# Antibody recognition of a DprA winged helix domain

The target was a DprA winged helix domain-containing protein from Mycobacterium sp. 1245111.1, and the binder was an antibody Fv.

Target sequence: MAGSRRTGCAKQGEPMSTSANGDELGAQVLNLLQAKDQPLGSILRALAAQGVSRAVASNTIDTLIHQGRIVVTDQRRVQLVRNQPAEAAG

Starting antibody: VH: QVHLVQSGAEVKEPGSSVTVSCKASGGNFRTAIISWVRQAPGQGLEWMGGIDLLSGMTTSAQRFQGRVTFTADESTTTVYMDLSSLRSDDTAVYYCARALELTWREYLRNPLSGFASWGQGTLVTVSS VL: EIVMTQSPATLSLSSGERATLSCRASRSVNNRLAWYQQKPGQAPRLLIYDASKRATGFSARFAGSGSGTEFTLTISSLQSEDSAIYYCQQLEDDDSLTFGQGTKVEIK

Computed backbone of the complex, before any changes:
């Protein structure tokens, strides 16, 4: 089994605020998930790097969950919901 | 319960580097947030930075930027702090500490509430 | 960074008395404040989180209160095992999780 140490990515602050509404932020989150599920922390840090407050980021995630577009697993991974196999289970 | 066991005491020359390890057992390593805190003899606690293992992101206190690196090895459930360019005022006990375990909804709202589990500390002495 | 200031530096009281420890932040930290107890030769122990929630293993004699910039730790009936240094820490600015300088509690 791999015993290699993993270097963490340094946190970066985004000095330029981005002015985006909830629909644009929701689309950005969904875009981040296109290739694979992501850790919840990675999604939140990506939004923070764009100047999105924790409150706005949280509301964006909650909205997407309410809309049935994503789920958050017990391991705190965010996954796209695929409508073909029925509604997502939380 | 969560337990953190640190590597042993070190005596170092000025200008050298040190690595302190912190092996975690119990809890879920993949979602851990680990900070490093040091305490010079007879002095208070100083936060150095840490690593959020869920996201892979690190943060370093400004005064240590450029000198400190945080890494992790999931296969051994161990985190590491590397501090370079040591000088005599780096003499301290170095602690690793794990953040209080949160539900994902608590984490979503606020990722940190406090550090619930602490290693035993590692004395690093930098000779003058 | 957010500066955390604790007072008094030392609090010397008799067993059974009420201890009141103060922690002030240089700017608002909302409720993102923890208290730790550290006894000689030991690592700190988490005592209070989110300003007012008591950690497992501490009796109801310990109570945290406050929000914004002013926080208080109260020990309602001081016992000999409560002799320790107490630190506050803010967790609002996750780029800099600063500690106060500590309050030493002594039993006369």
């Amino acid at each position: 089994m791999a015993g290699s140490r993993r270097t963490g990515c340094a946190k970066q602050g985004e000095p330029m605020s981005t002015s985006a509404n909830g629909d644009e932020l929701g689309a950005q989150v969904l875009n981040l998930l296109q290739a694979k599920d992501q850790p919840l922390g990675s999604i939140l840090r990506a939004l923070a790097a764009q100047g999105v407050s924790r409150a706005v980021a949280s509301n964006t995630i909650d909205t997407l969950i309410h809309q049935g577009r994503i789920v958050v697993t017990d391991q705190r991974r965010v996954q796209l919901v695929r409508n073909q196999p029925a509604e997502a289970a939380g | 319960q969560v337990h953190l066991v640190q590597s042993g005491a070190e005596v170092k020359e000025p200008g050298s580097s040190v690595t302190v390890s912190c092996k975690a057992s119990g809890g879920n390593f993949r979602t851990a947030i680990i900070s490093w805190v040091r305490q010079a003899p007879g002095q208070g606690l100083e936060w150095m930075g840490g690593i959020d293992l869920l996201s892979g992101m690190t943060t370093s206190a400004q005064r240590f930027q450029g000198r400190v690196t945080f890494t992790a090895d999931e296969s051994t459930t161990t985190v590491y702090m590397d501090l370079s360019s040591l000088r005599s005022d780096d003499t301290a006990v170095y602690y690793c500490a794990r953040a209080l375990e949160l539900t994902w909804r608590e984490y979503l709202r606020n990722p940190l509430s406090g550090f619930a589990s602490w290693g035993q500390g590692t004395l690093v002495t930098v000779s003058s | 960074e957010i500066v955390m200031t604790q007072s008094p530096a030392t609090l010397s009281l008799s067993s059974g008395e009420r201890a009141t420890l103060s922690c002030r932040a240089s700017r608002s930290v909302n409720n993102r404040l923890a208290w730790y107890q550290q006894k000689p030769g030991q690592a700190p122990r988490l005592l209070i989180y989110d300003a007012s929630k008591r950690a497992t293993g501490f009796s109801a004699r310990f109570a945290g209160s406050g929000s914004g910039t002013e926080f208080t730790l109260t020990i309602s009936s001081l016992q000999s095992e409560d002799s320790a240094i107490y630190y506050c820490q803010q967790l609002e600015d996750d780029d800099s999780l600063t500690f106060g300088q500590g309050t030493k509690v002594e039993i006369k």

The site spanned helical target residues, including L40, L44, R45, R54, I61 and I65, and strand residues V72 and R76, mixing hydrophobic surface with positive charge. The antibody approached mainly through its heavy-chain loops. Numbering is sequential along each chain. All structures and binding effects here were computed rather than measured, and may be mistaken.

## 1. Heavy-chain S55D and P111F

With heavy-chain S55D and P111F, predicted affinity increased greatly. In CDR-H2, S55 had hydrogen-bonded to target R45; D55 formed a salt bridge with it, hydrogen-bonded to S42 and packed against P39. In CDR-H3, F111 kept the proline's contact with target R54 and also reached L44. Charge pairing and added hydrophobic coverage were both plausible contributors as the pose shifted. This became the working design.

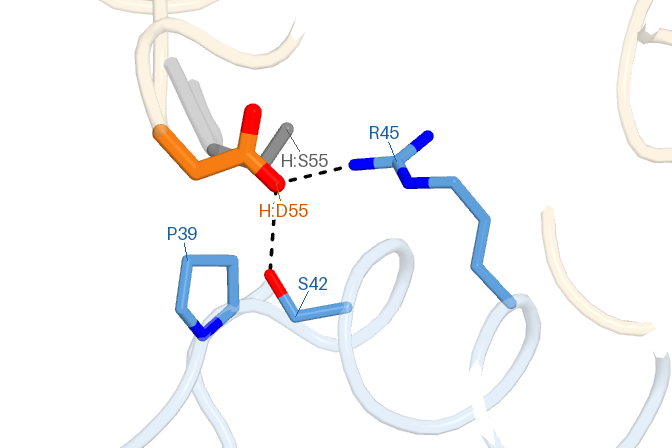
Heavy-chain S55D near target P39, S42 and R45, with the old side chain gray, the new one orange and target residues blue. Each close-up shows one of several predicted models, with close polar atoms joined by dashes; a bond that most other predictions lack is treated as absent in the text.

## 2. Heavy-chain W104M and light-chain E92Y

Heavy-chain W104M with light-chain E92Y scored far below the working design. W104, in CDR-H3, had covered target L40, I65, V72 and R76, while light-chain E92 had formed a salt bridge with R54. The variant could not be placed reliably, and losing either the broad ring or the charge might have been responsible.

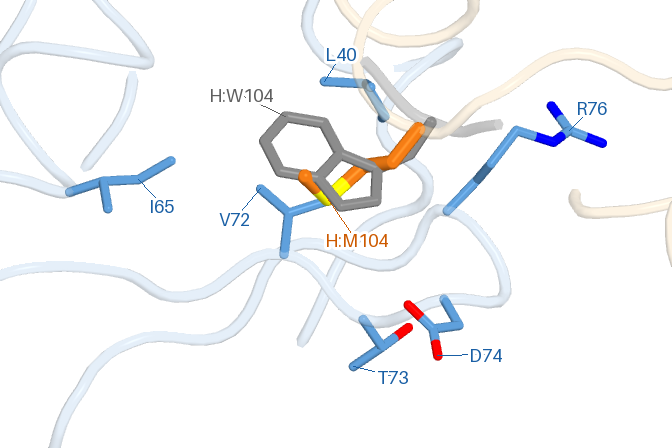
Heavy-chain W104M overlaid on the earlier pose, near target L40, I65, V72 and R76.

## 3. Heavy-chain T31W and F111Q

The pairing of heavy-chain T31W and F111Q underperformed in silico. In CDR-H1, W31 lay against target Q75 and R76 but lacked the backbone hydrogen bond that T31 had made to R76. Polar Q111 gave up the phenylalanine's packing on L44 and R54. The pose also moved, costing heavy-chain D52 its salt bridges to R45 and R76. Neither mutation was kept.

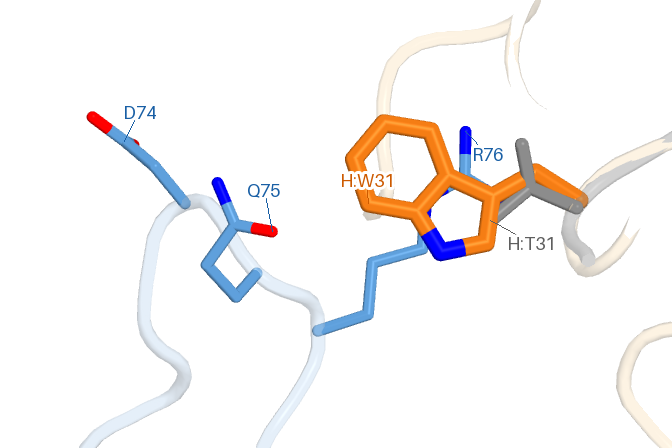
Heavy-chain T31W beside target D74, Q75 and R76.

## 4. Heavy-chain T31D and W104F

Together, heavy-chain T31D and W104F were predicted to be severely damaging. An aspartate near target R76 might seem complementary, and phenylalanine preserved an aromatic ring, yet no dependable complex emerged. The smaller ring may have covered too little of the patch around target I65 and V72, although T31D could have shared the blame.

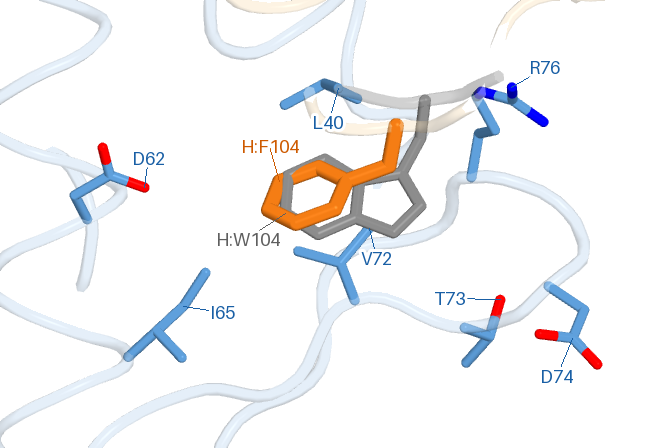
Heavy-chain W104F with target L40, I65, V72 and R76.

## 5. Heavy-chain M57G and light-chain S96G

Heavy-chain M57G combined with light-chain S96G outperformed the working design in silico, and replaced it. M57, in CDR-H2, had rested on target R45, which glycine only grazed; light-chain position 96, in CDR-L3, had no persistent contact before or after. The contacts did not explain the gain, though glycine's backbone freedom may have helped a loop settle in the shifted pose.

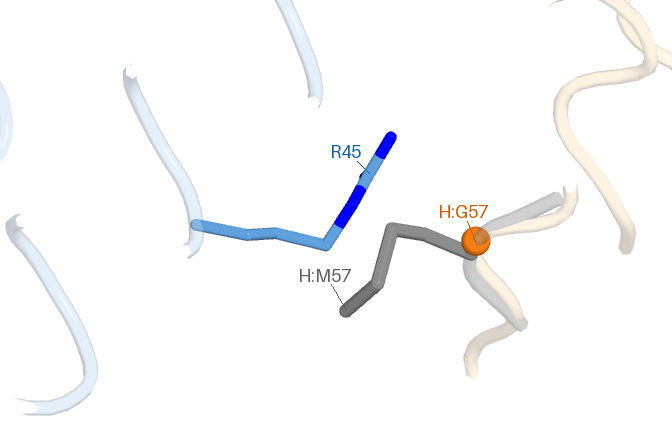
Heavy-chain M57G next to target R45.

## 6. Heavy-chain T31R and D52N

Predicted affinity fell sharply with heavy-chain T31R and D52N, and the binding mode became uncertain. T31 had contacted target Q75 and R76, and D52, in CDR-H2, had paired with R76. Adding a positive charge while removing a negative one probably suited this arginine poorly.

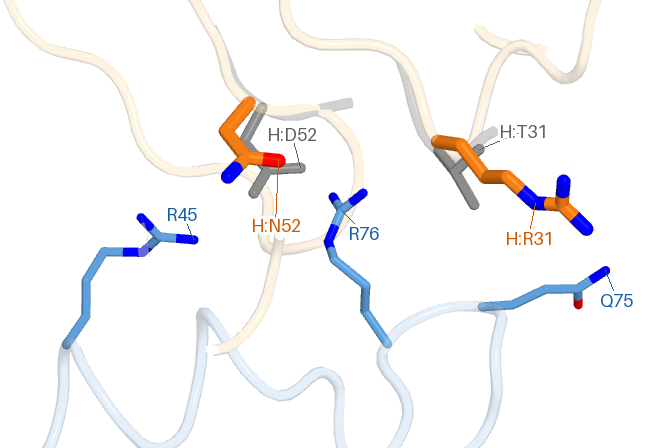
Heavy-chain T31R and D52N overlaid on the earlier pose, near target R45, Q75 and R76.

## 7. Heavy-chain Y107T and N110Q

The CDR-H3 mutations Y107T and N110Q scored far below the working design. Y107 had packed against target L40, G41, L44 and R76. Threonine kept the backbone hydrogen bond to R54 and added a hydrogen bond to R76, but lost that packing. Q110 reached target S4 and R54, where asparagine had only brushed R54. These additions apparently could not replace the ring.

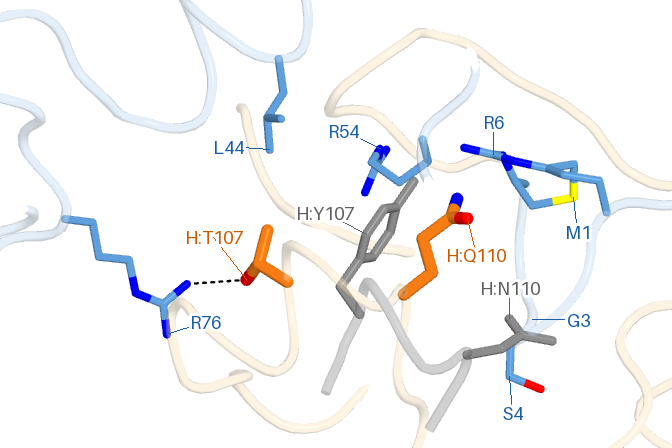
Heavy-chain Y107T and N110Q with target S4, L44, R54 and R76.

## 8. Heavy-chain L54D and L108E

Heavy-chain L54D and L108E underperformed badly in silico. In CDR-H2, D54 lost the leucine's packing on target P39, though it hydrogen-bonded to the G41 backbone. In CDR-H3, L108 had nestled among target L40, L44, S58 and I61; glutamate lost both leucine contacts and came close to the similarly charged D62. Acids seemed ill suited to these largely nonpolar spots, despite the arginines nearby.

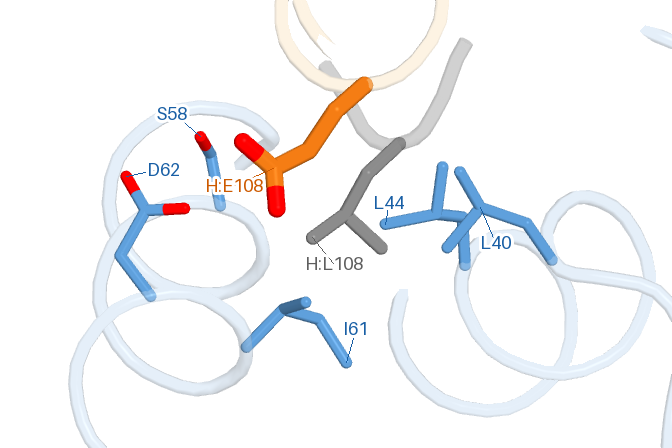
Heavy-chain L108E among target L40, L44, S58, I61 and D62.

## 9. Heavy-chain T103N

Alone, heavy-chain T103N caused a large decrease in predicted affinity. Neither residue held a lasting contact with the target, so direct interactions offered no explanation. The pose shifted, and the threonine may have helped shape CDR-H3 beside W104.

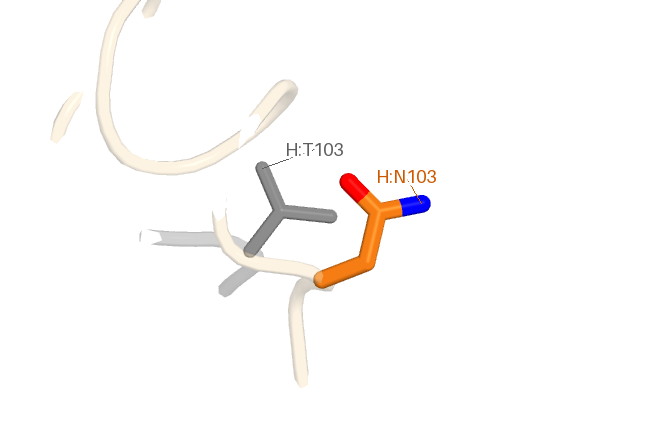
Heavy-chain T103N, with no target residue close enough to be drawn.

## 10. Heavy-chain W104E

Heavy-chain W104E was predicted to be highly damaging and left no trustworthy pose. Glutamate could in principle have paired with target R76, but it offered little to L40, I65 and V72. This single mutation showed that changing the tryptophan was enough to disrupt the modelled interface.

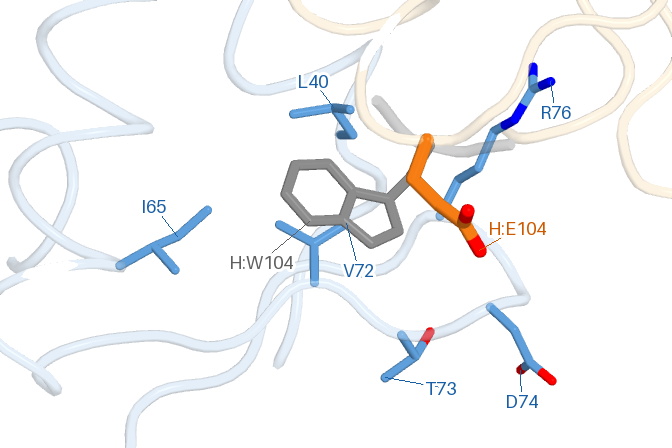
Heavy-chain W104E near target L40, I65, V72 and R76.

## 11. Heavy-chain W104L

The heavy-chain W104L variant scored far below the working design. Leucine packed only against target V72, abandoning L40, I65 and R76. In the altered pose, heavy-chain T31 and D52 also lost their polar links to R76. Hydrophobicity alone appeared insufficient: the site probably needed the indole's breadth.

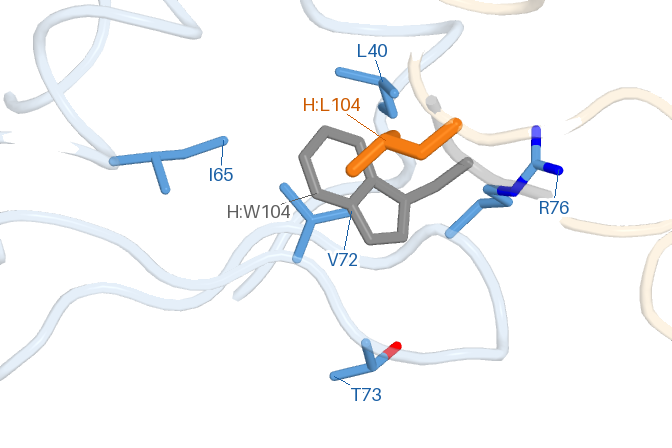
Heavy-chain W104L near target L40, I65, V72 and R76.

## 12. Heavy-chain T31I and L54F

Introducing heavy-chain T31I and L54F lowered predicted affinity steeply. The original residues had both contacted target R76, with T31 also touching Q75 and L54 touching P39. Bulkier replacements may have crowded this region, but without a credible pose the cause remained open.

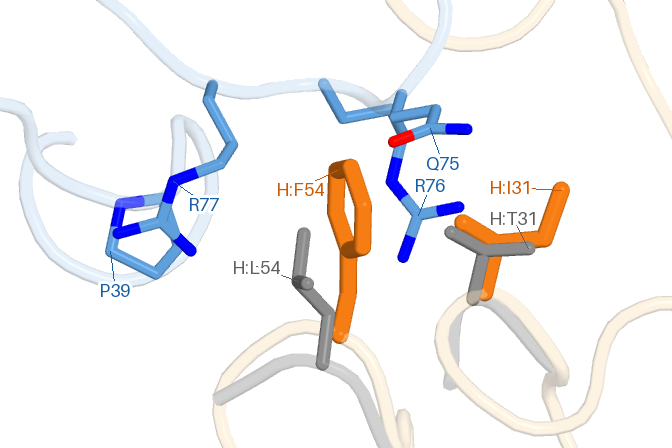
Heavy-chain T31I and L54F overlaid on the earlier pose, near target P39, Q75 and R76.

## 13. Heavy-chain I33Y and L108F

Heavy-chain I33Y with L108F greatly underperformed in silico, yielding no reliable arrangement. I33, in CDR-H1, had scarcely reached target R76, whereas L108 had fitted between L40, L44, S58 and I61. Either aromatic ring may have been too large for its position.

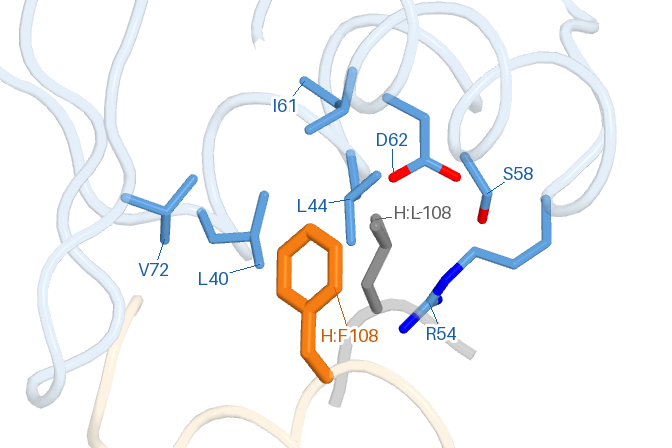
Heavy-chain L108F overlaid on the earlier pose, among target L40, L44, S58 and I61.

## 14. Heavy-chain L108I

Predicted affinity decreased with heavy-chain L108I. Isoleucine packed against the same target residues, but the backbone hydrogen bond to S58 disappeared while that to R54 survived. Branching nearer the backbone may have disturbed the fit, suggesting that shape mattered even at equal size. Leucine was retained.

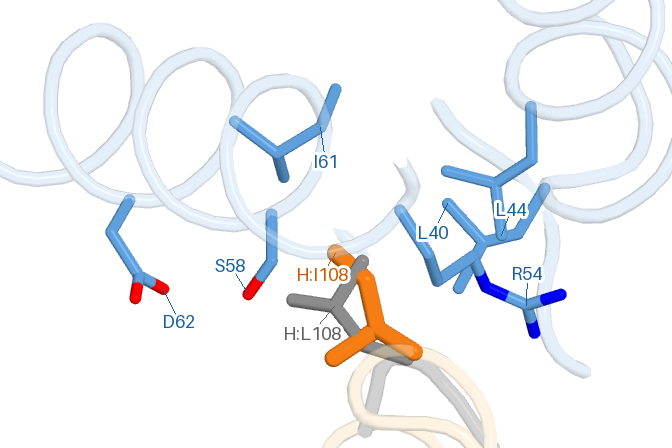
Heavy-chain L108I among target L40, L44, R54, S58 and I61.

## 15. Heavy-chain D55Y and Y107Q

Heavy-chain D55Y and Y107Q were predicted to be very damaging, and the complex could not be modelled with confidence. One removed the charge paired with target R45; the other removed the ring lying across L40, G41 and L44. Their separate costs were unresolved.

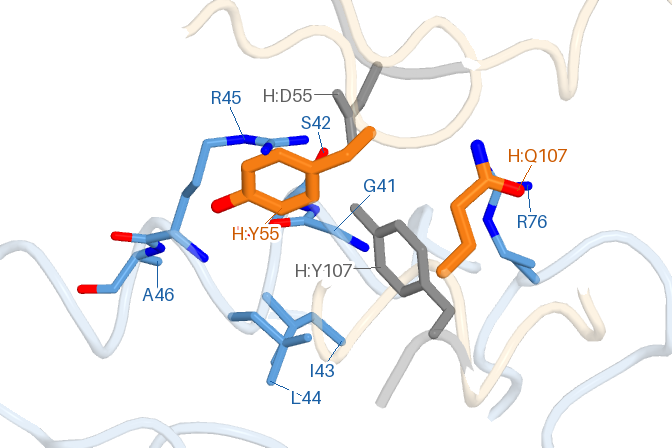
Heavy-chain D55Y and Y107Q overlaid on the earlier pose, near target G41, L44, R45 and R76.

## 16. Heavy-chain A99G

Heavy-chain A99G was predicted to be advantageous and joined the working design. Neither residue at this CDR-H3 position steadily touched the target. Elsewhere, heavy-chain R105 regained its salt bridge to target D62, F111 added packing on R45 and R54, and heavy-chain R30 no longer lay near the like-charged R77. Removing the methyl group may have let the loop seat better.

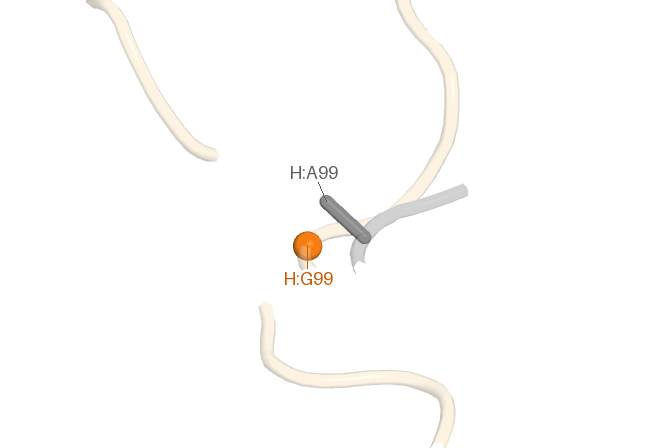
Heavy-chain A99G, with no target residue near enough to appear.

## What the target favored

The best design carried heavy-chain S55D, M57G, A99G and P111F, with light-chain S96G. It scored far above the starting antibody in silico, with a confidently modelled interface.

Final antibody: VH: QVHLVQSGAEVKEPGSSVTVSCKASGGNFRTAIISWVRQAPGQGLEWMGGIDLLDGGTTSAQRFQGRVTFTADESTTTVYMDLSSLRSDDTAVYYCARGLELTWREYLRNFLSGFASWGQGTLVTVSS VL: EIVMTQSPATLSLSSGERATLSCRASRSVNNRLAWYQQKPGQAPRLLIYDASKRATGFSARFAGSGSGTEFTLTISSLQSEDSAIYYCQQLEDDDGLTFGQGTKVEIK

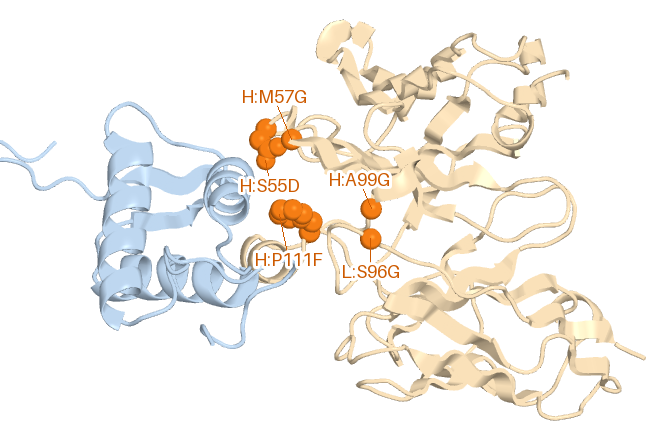
The final complex, with the target pale blue, the antibody pale orange and the changed side chains as orange spheres.

The predictions favored a hydrophobic CDR-H3 core: tryptophan at heavy-chain 104 across target L40, I65, V72 and R76, and leucine at 108 against L40, L44 and I61. Aromatic Y107 and F111 extended this surface, and L54 covered target P39, although those three positions were tested only in pairs.

Around the core, the favored design matched charges: heavy-chain D52 with target R45 and R76, D55 with R45, R105 with D62, and light-chain D94 with R54. Glycine was preferred at heavy-chain 99, as was the glycine pair at heavy-chain 57 and light-chain 96.

The predictions argued against shrinking the aromatic side chains, placing acids on the hydrophobic patch or altering the shape of L108. They also favored leaving heavy-chain T31 and T103 alone, even though T103 made no steady target contact.